# Interface substitutions in a nanobody designed against an XRE family regulator

The target was an XRE family transcriptional regulator from Chitinophagaceae, or possibly one domain of it.

Target sequence: MNKEKRQKLIKQMIDKGDITLFKEIFDFYDITPVILHLKTNHATLTSHINNPSRLRMGKIISIADYFGVDDFKMITIVYNQIQAERKSKRRK

The starting binder was a nanobody (VHH) of 116 residues: EVKLVESGGGLVQPGGSLRLSCAASGSISSLFAVGWYRQTPGKQRDLVADIYKKGRTIYGDSVKGRFTISRDNTKNTVYLQMNSLKPEDTAVYYCYGLDEDLDPYWGQGTQVTVSS

Folding the sequences together gives this model.
Amino acid sequence: MNKEKRQKLIKQMIDKGDITLFKEIFDFYDITPVILHLKTNHATLTSHINNPSRLRMGKIISIADYFGVDDFKMITIVYNQIQAERKSKRRK
Amino acid sequence: EVKLVESGGGLVQPGGSLRLSCAASGSISSLFAVGWYRQTPGKQRDLVADIYKKGRTIYGDSVKGRFTISRDNTKNTVYLQMNSLKPEDTAVYYCYGLDEDLDPYWGQGTQVTVSS
């Protein structure tokens, strides 16, 4: 696996608008290298992927650095997912 | 090494449908992505549709809602269902795959012509 090529692909997809929700990153990228980068565990990161409102700003920025994505863009895709989850809860 | 062979191209009237197939000599479940690009003479290849290993699909803007990509891992085959065809869809359609290192593999192409 070429980690650098995979990270660049994720950056390109975010910049191009192919990825607009935080969880969508993990449709294309393995969770394990991100776990190692954040010095966390599988259960914690999986929980944040499913409910990103619990992500602290520092972790969002660390993930942005990992993929080489602008901090504001990463914050935006996290926010987009939080908003999508709020809309889903209202309809229920 | 993965070999990709397209089939299903041909001549069709506007508004018609075609289904393209791409048979792989190796396991498509081991590929990072498989999909379709198309090319008209004198232009670069354009993305039509990709399907990724985890099942996510991406479509080119001009084909969204009209084309559907799918795969059958047991048959090592990728399909492109093309509906509501337009003359602008006329092109050579290439099956395309990426391995885990994102190195590309291309088929030979199949001609699709949409004309009245």

The site comprised the target's helical residues Lys5, Arg6, Leu9, Met13, Phe26, Asp27 and Phe28, with Asn2, Asp18, Tyr29 and Asp30 in loops. Numbering is sequential along each chain and follows no antibody scheme.

All structures and binding effects described here were computed, and none was measured. Each candidate carried substitutions in the nanobody and was compared with the parent, the best design up to that point.

## 1. Phe32Tyr and Arg56Ser

In the starting design, Phe32 of CDR1 rested against the target's Arg6 and Leu9. Arg56 of CDR2 formed salt bridges with the target's Glu24 and Asp27, touched Phe28 and hydrogen-bonded to the Asp18 backbone. The pair was predicted to be severely damaging, and no reliable pose emerged. Serine cannot reproduce arginine's reach or charge, which may have contributed, although neither substitution was isolated.

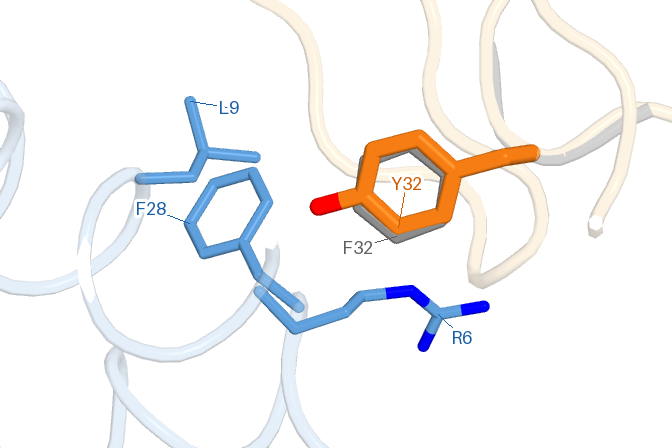
Phe32Tyr overlaid on the parent's pose near Arg6, Leu9 and Phe28, with the old side chain gray, the new one orange and target residues blue. These views use one predicted model apiece and draw its polar contacts as dashes; the text follows the consensus of the predictions, so the two can differ.

## 2. Asp101Leu

Asp101, in CDR3, hydrogen-bonded through its backbone to the target's Lys5. Leucine here was expected to reduce affinity, and the binding mode became uncertain. Because leucine retains the same backbone groups, that bond alone did not explain the result.

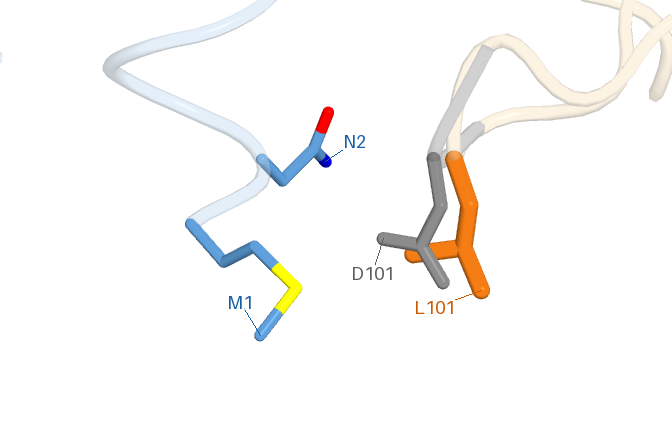
Asp101Leu beside the target's Met1 and Asn2.

## 3. Asp101Glu

This substitution lengthened the same residue, which bonded to the target's Lys5, by one methylene while keeping its charge. The candidate was inferior by the score and could not be placed with confidence. Negative charge was evidently insufficient, so aspartate's short, polar shape may have mattered.

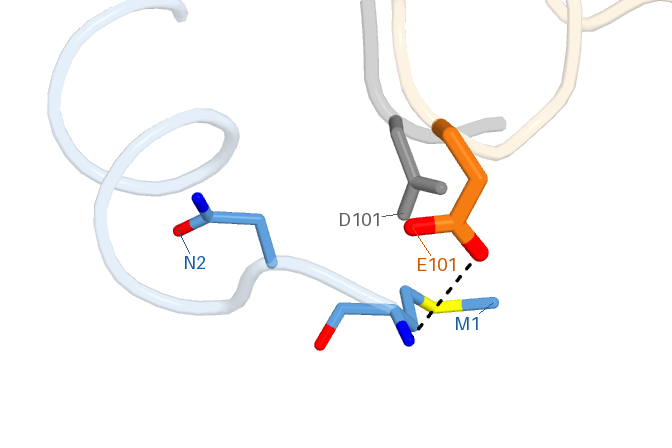
Asp101Glu near Met1 and Asn2 of the target.

## 4. Tyr52Phe and Arg56Trp

Tyr52 of CDR2 lay against the target's Met13 and Phe28, while Arg56 paired with the target's Glu24 and Asp27. These substitutions were expected to hurt, and they left the pose unresolved. The loss of a hydroxyl, or the exchange of a flexible cation for a bulky ring, could have been responsible.

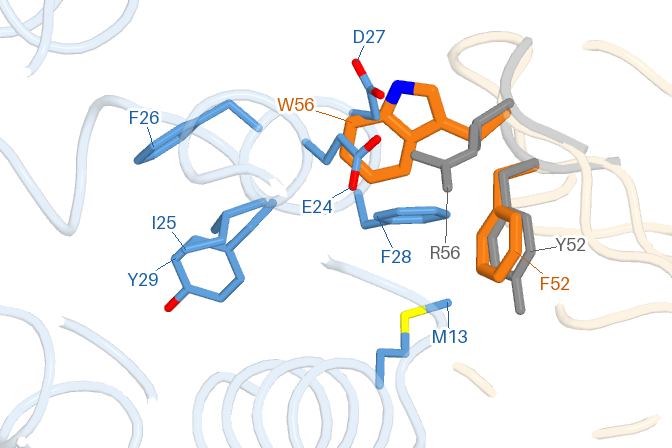
Arg56Trp and Tyr52Phe superimposed on the parent's pose, with the target's Met13 and Glu24 through Tyr29.

## 5. Phe32Leu and Leu102Ile

Phe32 and the CDR3 residue Leu102 both contacted the target's Arg6 and Leu9, and Leu102 also reached Lys5. The combination was predicted to be damaging, with no dependable model of the complex. Both side chains remained hydrophobic, suggesting that shape mattered against this helix.

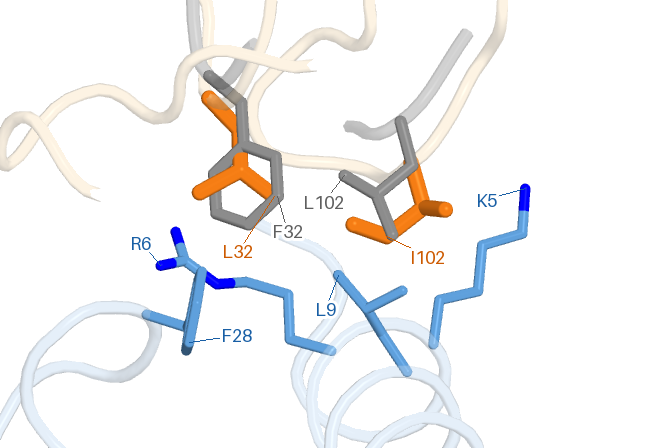
Leu102Ile and Phe32Leu with the target's Lys5, Arg6, Leu9 and Phe28.

## 6. Phe32Tyr and Ile58Leu

Phe32 covered the target's Arg6 and Leu9, and Ile58 of CDR2 touched the target's Asp18 and Phe28. The candidate was superior by the score and became the parent.

Tyr32 kept the ring's contacts and added a hydrogen bond to the backbone of the target's Phe28. Leu58 retained isoleucine's partners, while Arg56 lost its bond to the target's Asp18 backbone. The new hydroxyl offered a plausible explanation, anchoring a ring that already fitted, but Leu58 may also have contributed.

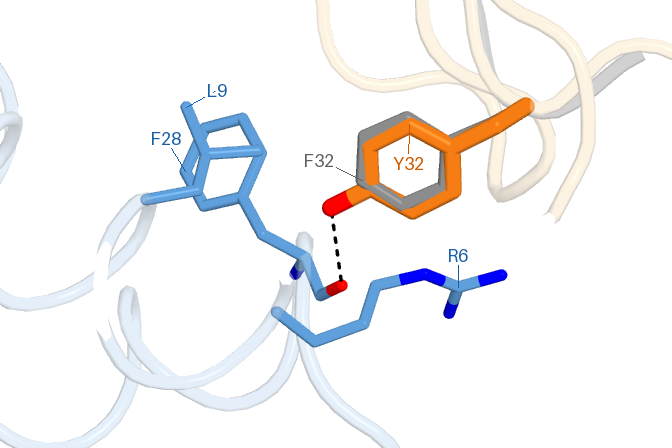
Phe32Tyr among the target's Arg6, Leu9 and Phe28.

## 7. Lys54Phe and Glu100Asp

In the new parent, Lys54 of CDR2 formed a salt bridge with the target's Asp30, touched Asp27 and hydrogen-bonded to the backbones of Phe26 and Tyr29. Glu100 of CDR3 held the target's Arg6 by a salt bridge and a backbone hydrogen bond. A large reduction in affinity was expected, and no credible pose was found. Altering both charged contacts may have been too disruptive in this background.

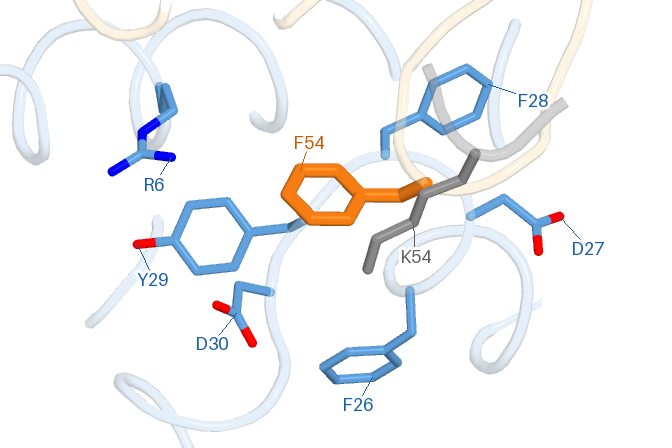
Lys54Phe with the target's Arg6 and Phe26 through Asp30.

## 8. Arg56Lys and Glu100Gln

Arg56 bridged to the target's Glu24 and Asp27 and lay against Phe28, while Glu100 paired with the target's Arg6. The candidate was markedly inferior by the score, and its placement was uncertain. Lysine lacks arginine's broad guanidinium group and glutamine lacks glutamate's charge, so both ion-pairing sites may have suffered.

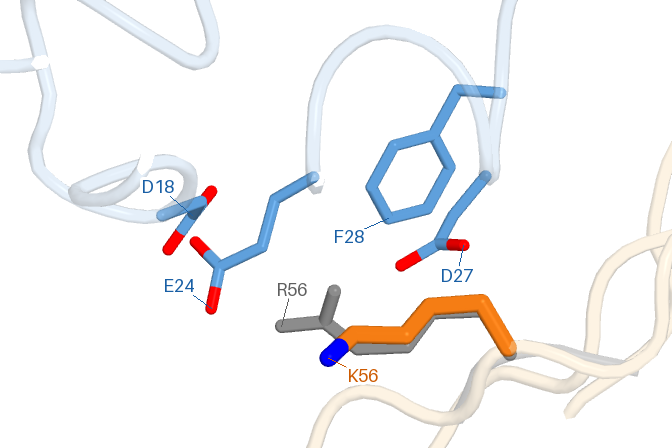
Arg56Lys facing the target's Asp18, Glu24, Asp27 and Phe28.

## 9. Tyr52Val and Asp101His

Tyr52 contacted the target's Met13 and Phe28, and the Asp101 backbone bonded to the target's Lys5. Changing both was expected to hurt considerably, and the model did not settle on a pose. Valine probably covered too little of the hydrophobic patch, while histidine displaced an aspartate that had already appeared sensitive to replacement.

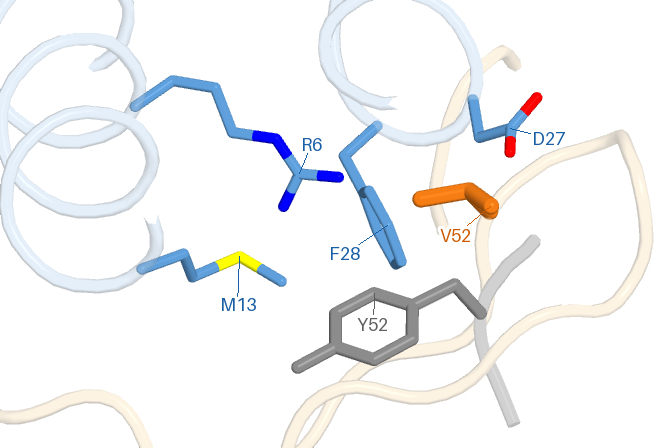
Tyr52Val near the target's Arg6, Met13, Asp27 and Phe28.

## 10. Arg56Gly

This substitution removed the side chain that paired with the target's Glu24 and Asp27 and touched Phe28. It was predicted to be damaging, so the parent was retained.

Gly56 formed a backbone-to-backbone hydrogen bond with the target's Asp27. Lys54 gained contact with the target's Phe28 but lost its bonds to the Phe26 and Tyr29 backbones. In CDR3, Asp101 gained a hydrogen bond to the target's Asn2, and Leu102 lost contact with the target's Arg6. The gains apparently did not offset these losses and the missing salt bridges.

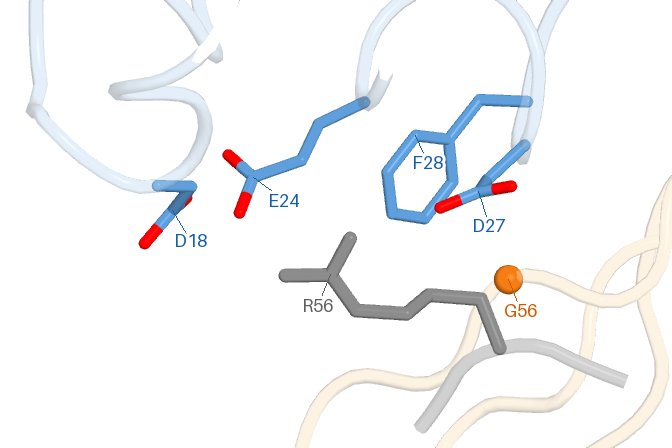
Arg56Gly alongside the target's Asp18, Glu24, Asp27 and Phe28.

## 11. Tyr32Leu and Lys54Arg

Tyr32 touched the target's Arg6 and Leu9 and bonded to the Phe28 backbone, while Lys54 engaged the target's Phe26, Asp27, Tyr29 and Asp30. The substitutions were expected to reduce affinity sharply, and no trustworthy pose resulted. Leucine offered neither ring nor hydroxyl, and arginine may not have matched lysine's bonding geometry.

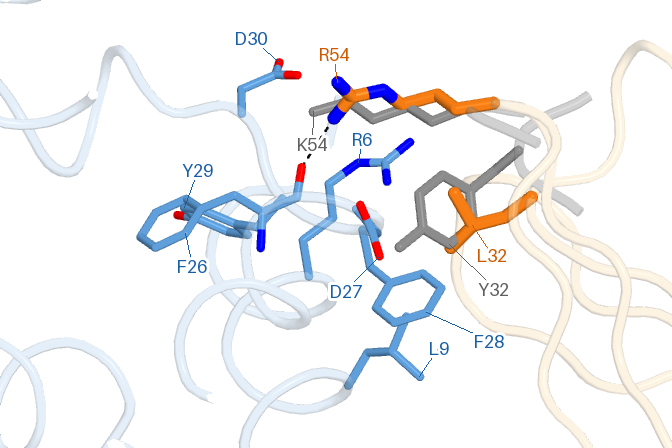
Lys54Arg and Tyr32Leu with the target's Arg6, Leu9 and Phe26 through Asp30.

## 12. Leu58Arg and Leu102Ile

Leu58 rested on the target's Asp18 and Phe28, and Leu102 on the target's Lys5, Arg6 and Leu9. By the score, this candidate was inferior to the parent.

Arg58 kept both partners, reached the target's Met13 and formed a salt bridge with Asp18, but it also approached the target's positively charged Lys16. Ile102 no longer reached the target's Leu9. Repulsion, lost hydrophobic contact or both may have outweighed the new ion pair.

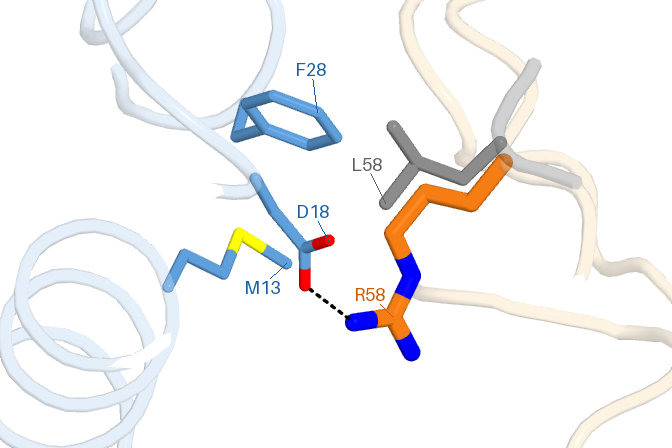
Leu58Arg beside the target's Met13, Asp18 and Phe28.

## 13. Tyr32Ser and Tyr52Ala

Tyr32 engaged the target's Arg6, Leu9 and Phe28 backbone, and Tyr52 the target's Met13 and Phe28. Shortening both was predicted to be highly damaging and left no well-defined binding mode. Much of the buried surface probably disappeared, and serine's hydroxyl would sit too close to the main chain to stand in for tyrosine's.

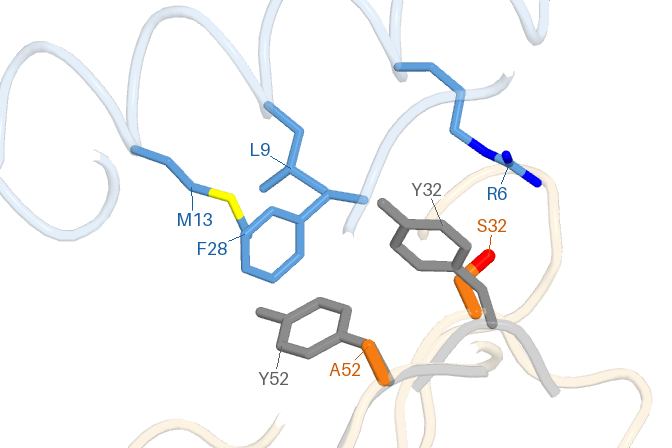
Tyr32Ser and Tyr52Ala laid over the parent's pose, with the target's Arg6, Leu9, Met13 and Phe28.

## 14. Tyr32Phe and Glu100Asp

Tyr32 hydrogen-bonded to the backbone of the target's Phe28, and Glu100 was paired with the target's Arg6. Together the substitutions were expected to hurt.

Phe32 still contacted the target's Arg6 and Leu9 but lacked the hydrogen bond. Asp100 preserved both the salt bridge and the backbone bond to the target's Arg6. The missing hydroxyl was therefore the likelier cause, although it was not tested alone.

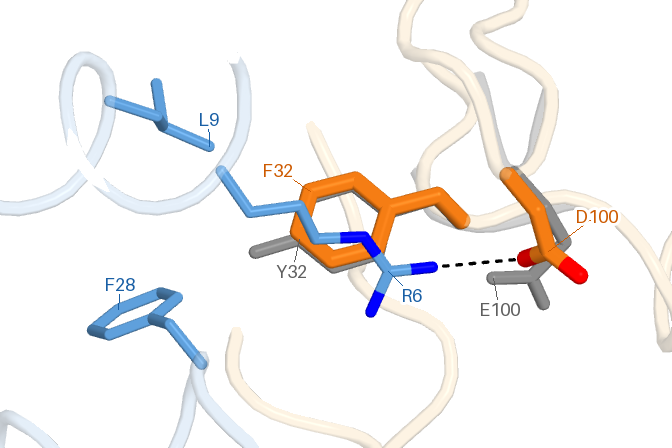
Tyr32Phe and Glu100Asp with the target's Arg6, Leu9 and Phe28.

## 15. Tyr52Met and Asp101Lys

Tyr52 sat against the target's Met13 and Phe28, and Asp101 bonded to the target's Lys5. The resulting candidate was far inferior by the score and had no reliable orientation. Methionine may have been a poor replacement for a flat ring, and lysine introduced positive charge near a basic stretch of the target.

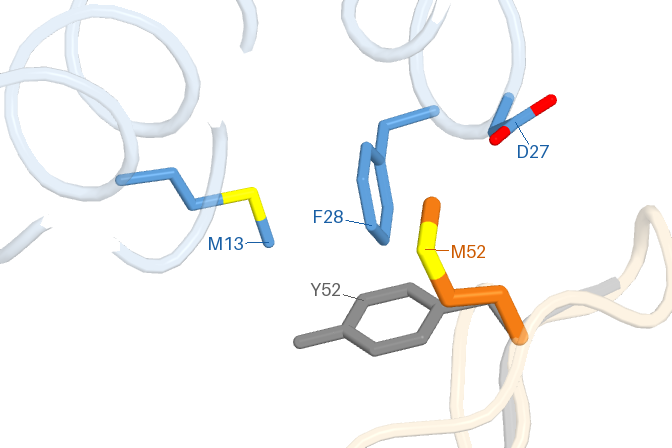
Tyr52Met placed on the parent's pose near the target's Met13, Asp27 and Phe28.

## 16. Arg56Ile and Glu100Leu

Arg56 formed salt bridges with the target's Glu24 and Asp27, as Glu100 did with the target's Arg6. Affinity was expected to fall substantially, and the complex could not be modelled with confidence. Branched hydrocarbon side chains probably left those target charges without suitable partners.

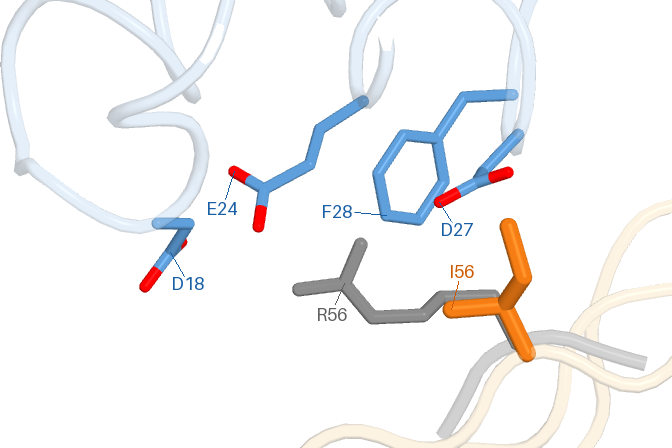
Arg56Ile opposite the target's Asp18, Glu24, Asp27 and Phe28.

## 17. Lys54Phe and Arg56Gly

Lys54 bonded to the target's Phe26 and Tyr29 backbones and paired with Asp30, while Arg56 paired with the target's Glu24 and Asp27. This combination was expected to enhance affinity, and it was carried forward as the parent.

Phe54 lay across the target's Asp27, Phe28, Tyr29 and Asp30, and Gly56 formed a backbone-to-backbone hydrogen bond with the target's Asp27. Asp101 gained contact and a hydrogen bond with the target's Asn2.

Arg56Gly alone had been inferior on the same parent, so phenylalanine made the difference in the glycine background. Yet Lys54Phe had fared very poorly in candidate 7, which kept Arg56 and also carried Glu100Asp. Glycine may have let CDR2 approach closely enough for the ring to fit, replacing ion pairs with close packing.

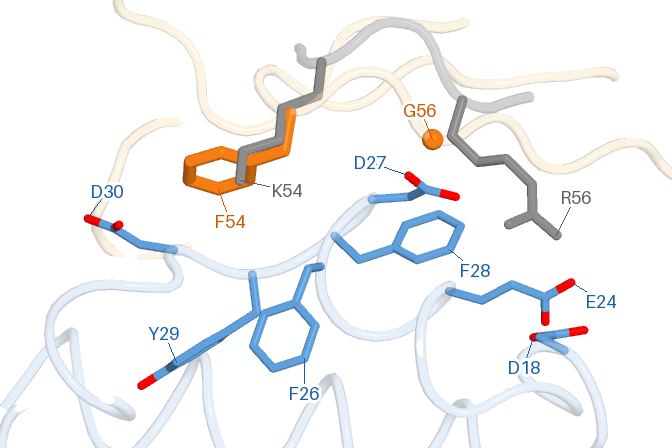
Lys54Phe and Arg56Gly with the target's Asp18, Glu24 and Phe26 through Asp30.

## 18. Glu100Asp

Glu100 held the target's Arg6 through a salt bridge and a backbone hydrogen bond. Shortening it was predicted to be advantageous, and this candidate became the parent.

Asp100 kept the backbone bond but lost the salt bridge, so the contacts did not explain the gain. The same substitution had appeared in two inferior candidates, where its partner substitution or the earlier CDR2 may have determined the outcome.

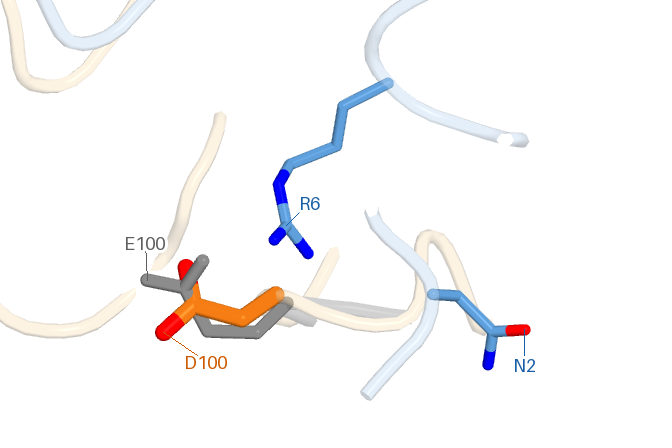
Glu100Asp near the target's Asn2 and Arg6.

## 19. Ser30Asp

The nanobody's Ser30, in CDR1, made no persistent contact with the target. Aspartate was predicted to be tolerated, with essentially no change, and the parent was kept. The new side chain also lacked a stable partner, consistent with a position outside the interface.

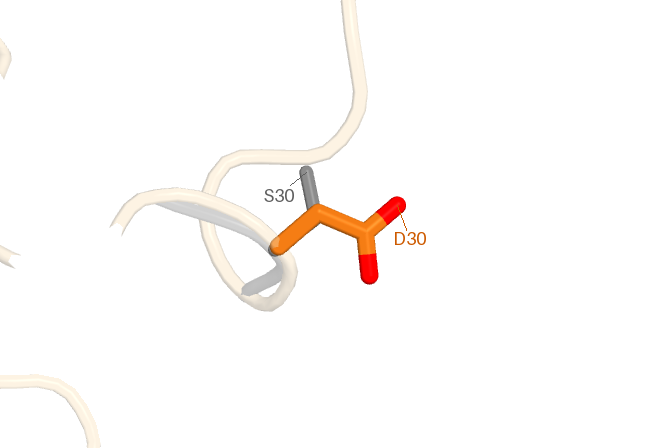
Ser30Asp, with no target residue close enough to be drawn.

## Final design and target preferences

Candidate 18 was the best design overall, far superior to the start by the score, and its predicted interface was confident. It carried Phe32Tyr, Lys54Phe, Arg56Gly, Ile58Leu and Glu100Asp.

Final sequence: EVKLVESGGGLVQPGGSLRLSCAASGSISSLYAVGWYRQTPGKQRDLVADIYKFGGTLYGDSVKGRFTISRDNTKNTVYLQMNSLKPEDTAVYYCYGLDDDLDPYWGQGTQVTVSS

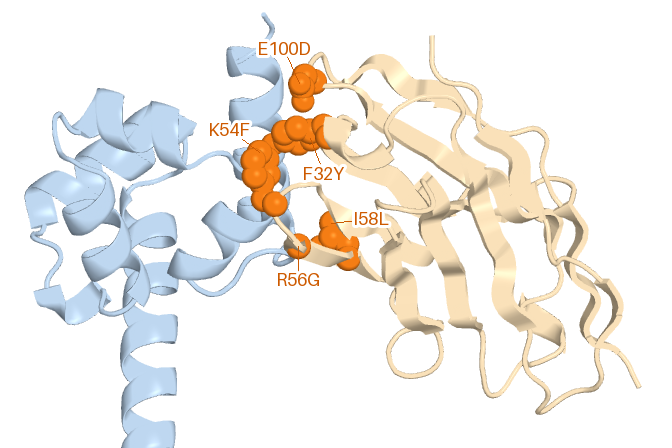
The final complex, with the target pale blue, the nanobody pale orange and side chains that differ from the start as orange spheres.

The predictions favored a binder built around the target's Phe28. Tyrosine at binder position 32 bonded to that residue's backbone and rested on the target's Arg6. Tyrosine at 52 covered the target's Met13 and Phe28, and leucine at 58 touched Asp18 and Phe28. Phenylalanine at 54, spanning the target's Asp27 through Asp30, was favored in combination with glycine at 56, whose backbone bonded to Asp27.

Toward the target's N terminus, the predictions favored short acidic residues followed by a leucine in CDR3. Asp100 made a backbone bond to the target's Arg6, Asp101 bonded to the target's Asn2, and Leu102 lay on the target's Lys5, Arg6 and Leu9.

The models argued against replacing either tyrosine, or introducing arginine at 58 or isoleucine at 102, although that evidence came from paired substitutions. They also disfavored replacing Asp101, and removing Arg56 while Lys54 remained. Overall, close packing and backbone hydrogen bonds were predicted to serve this target better than the starting design's salt bridges.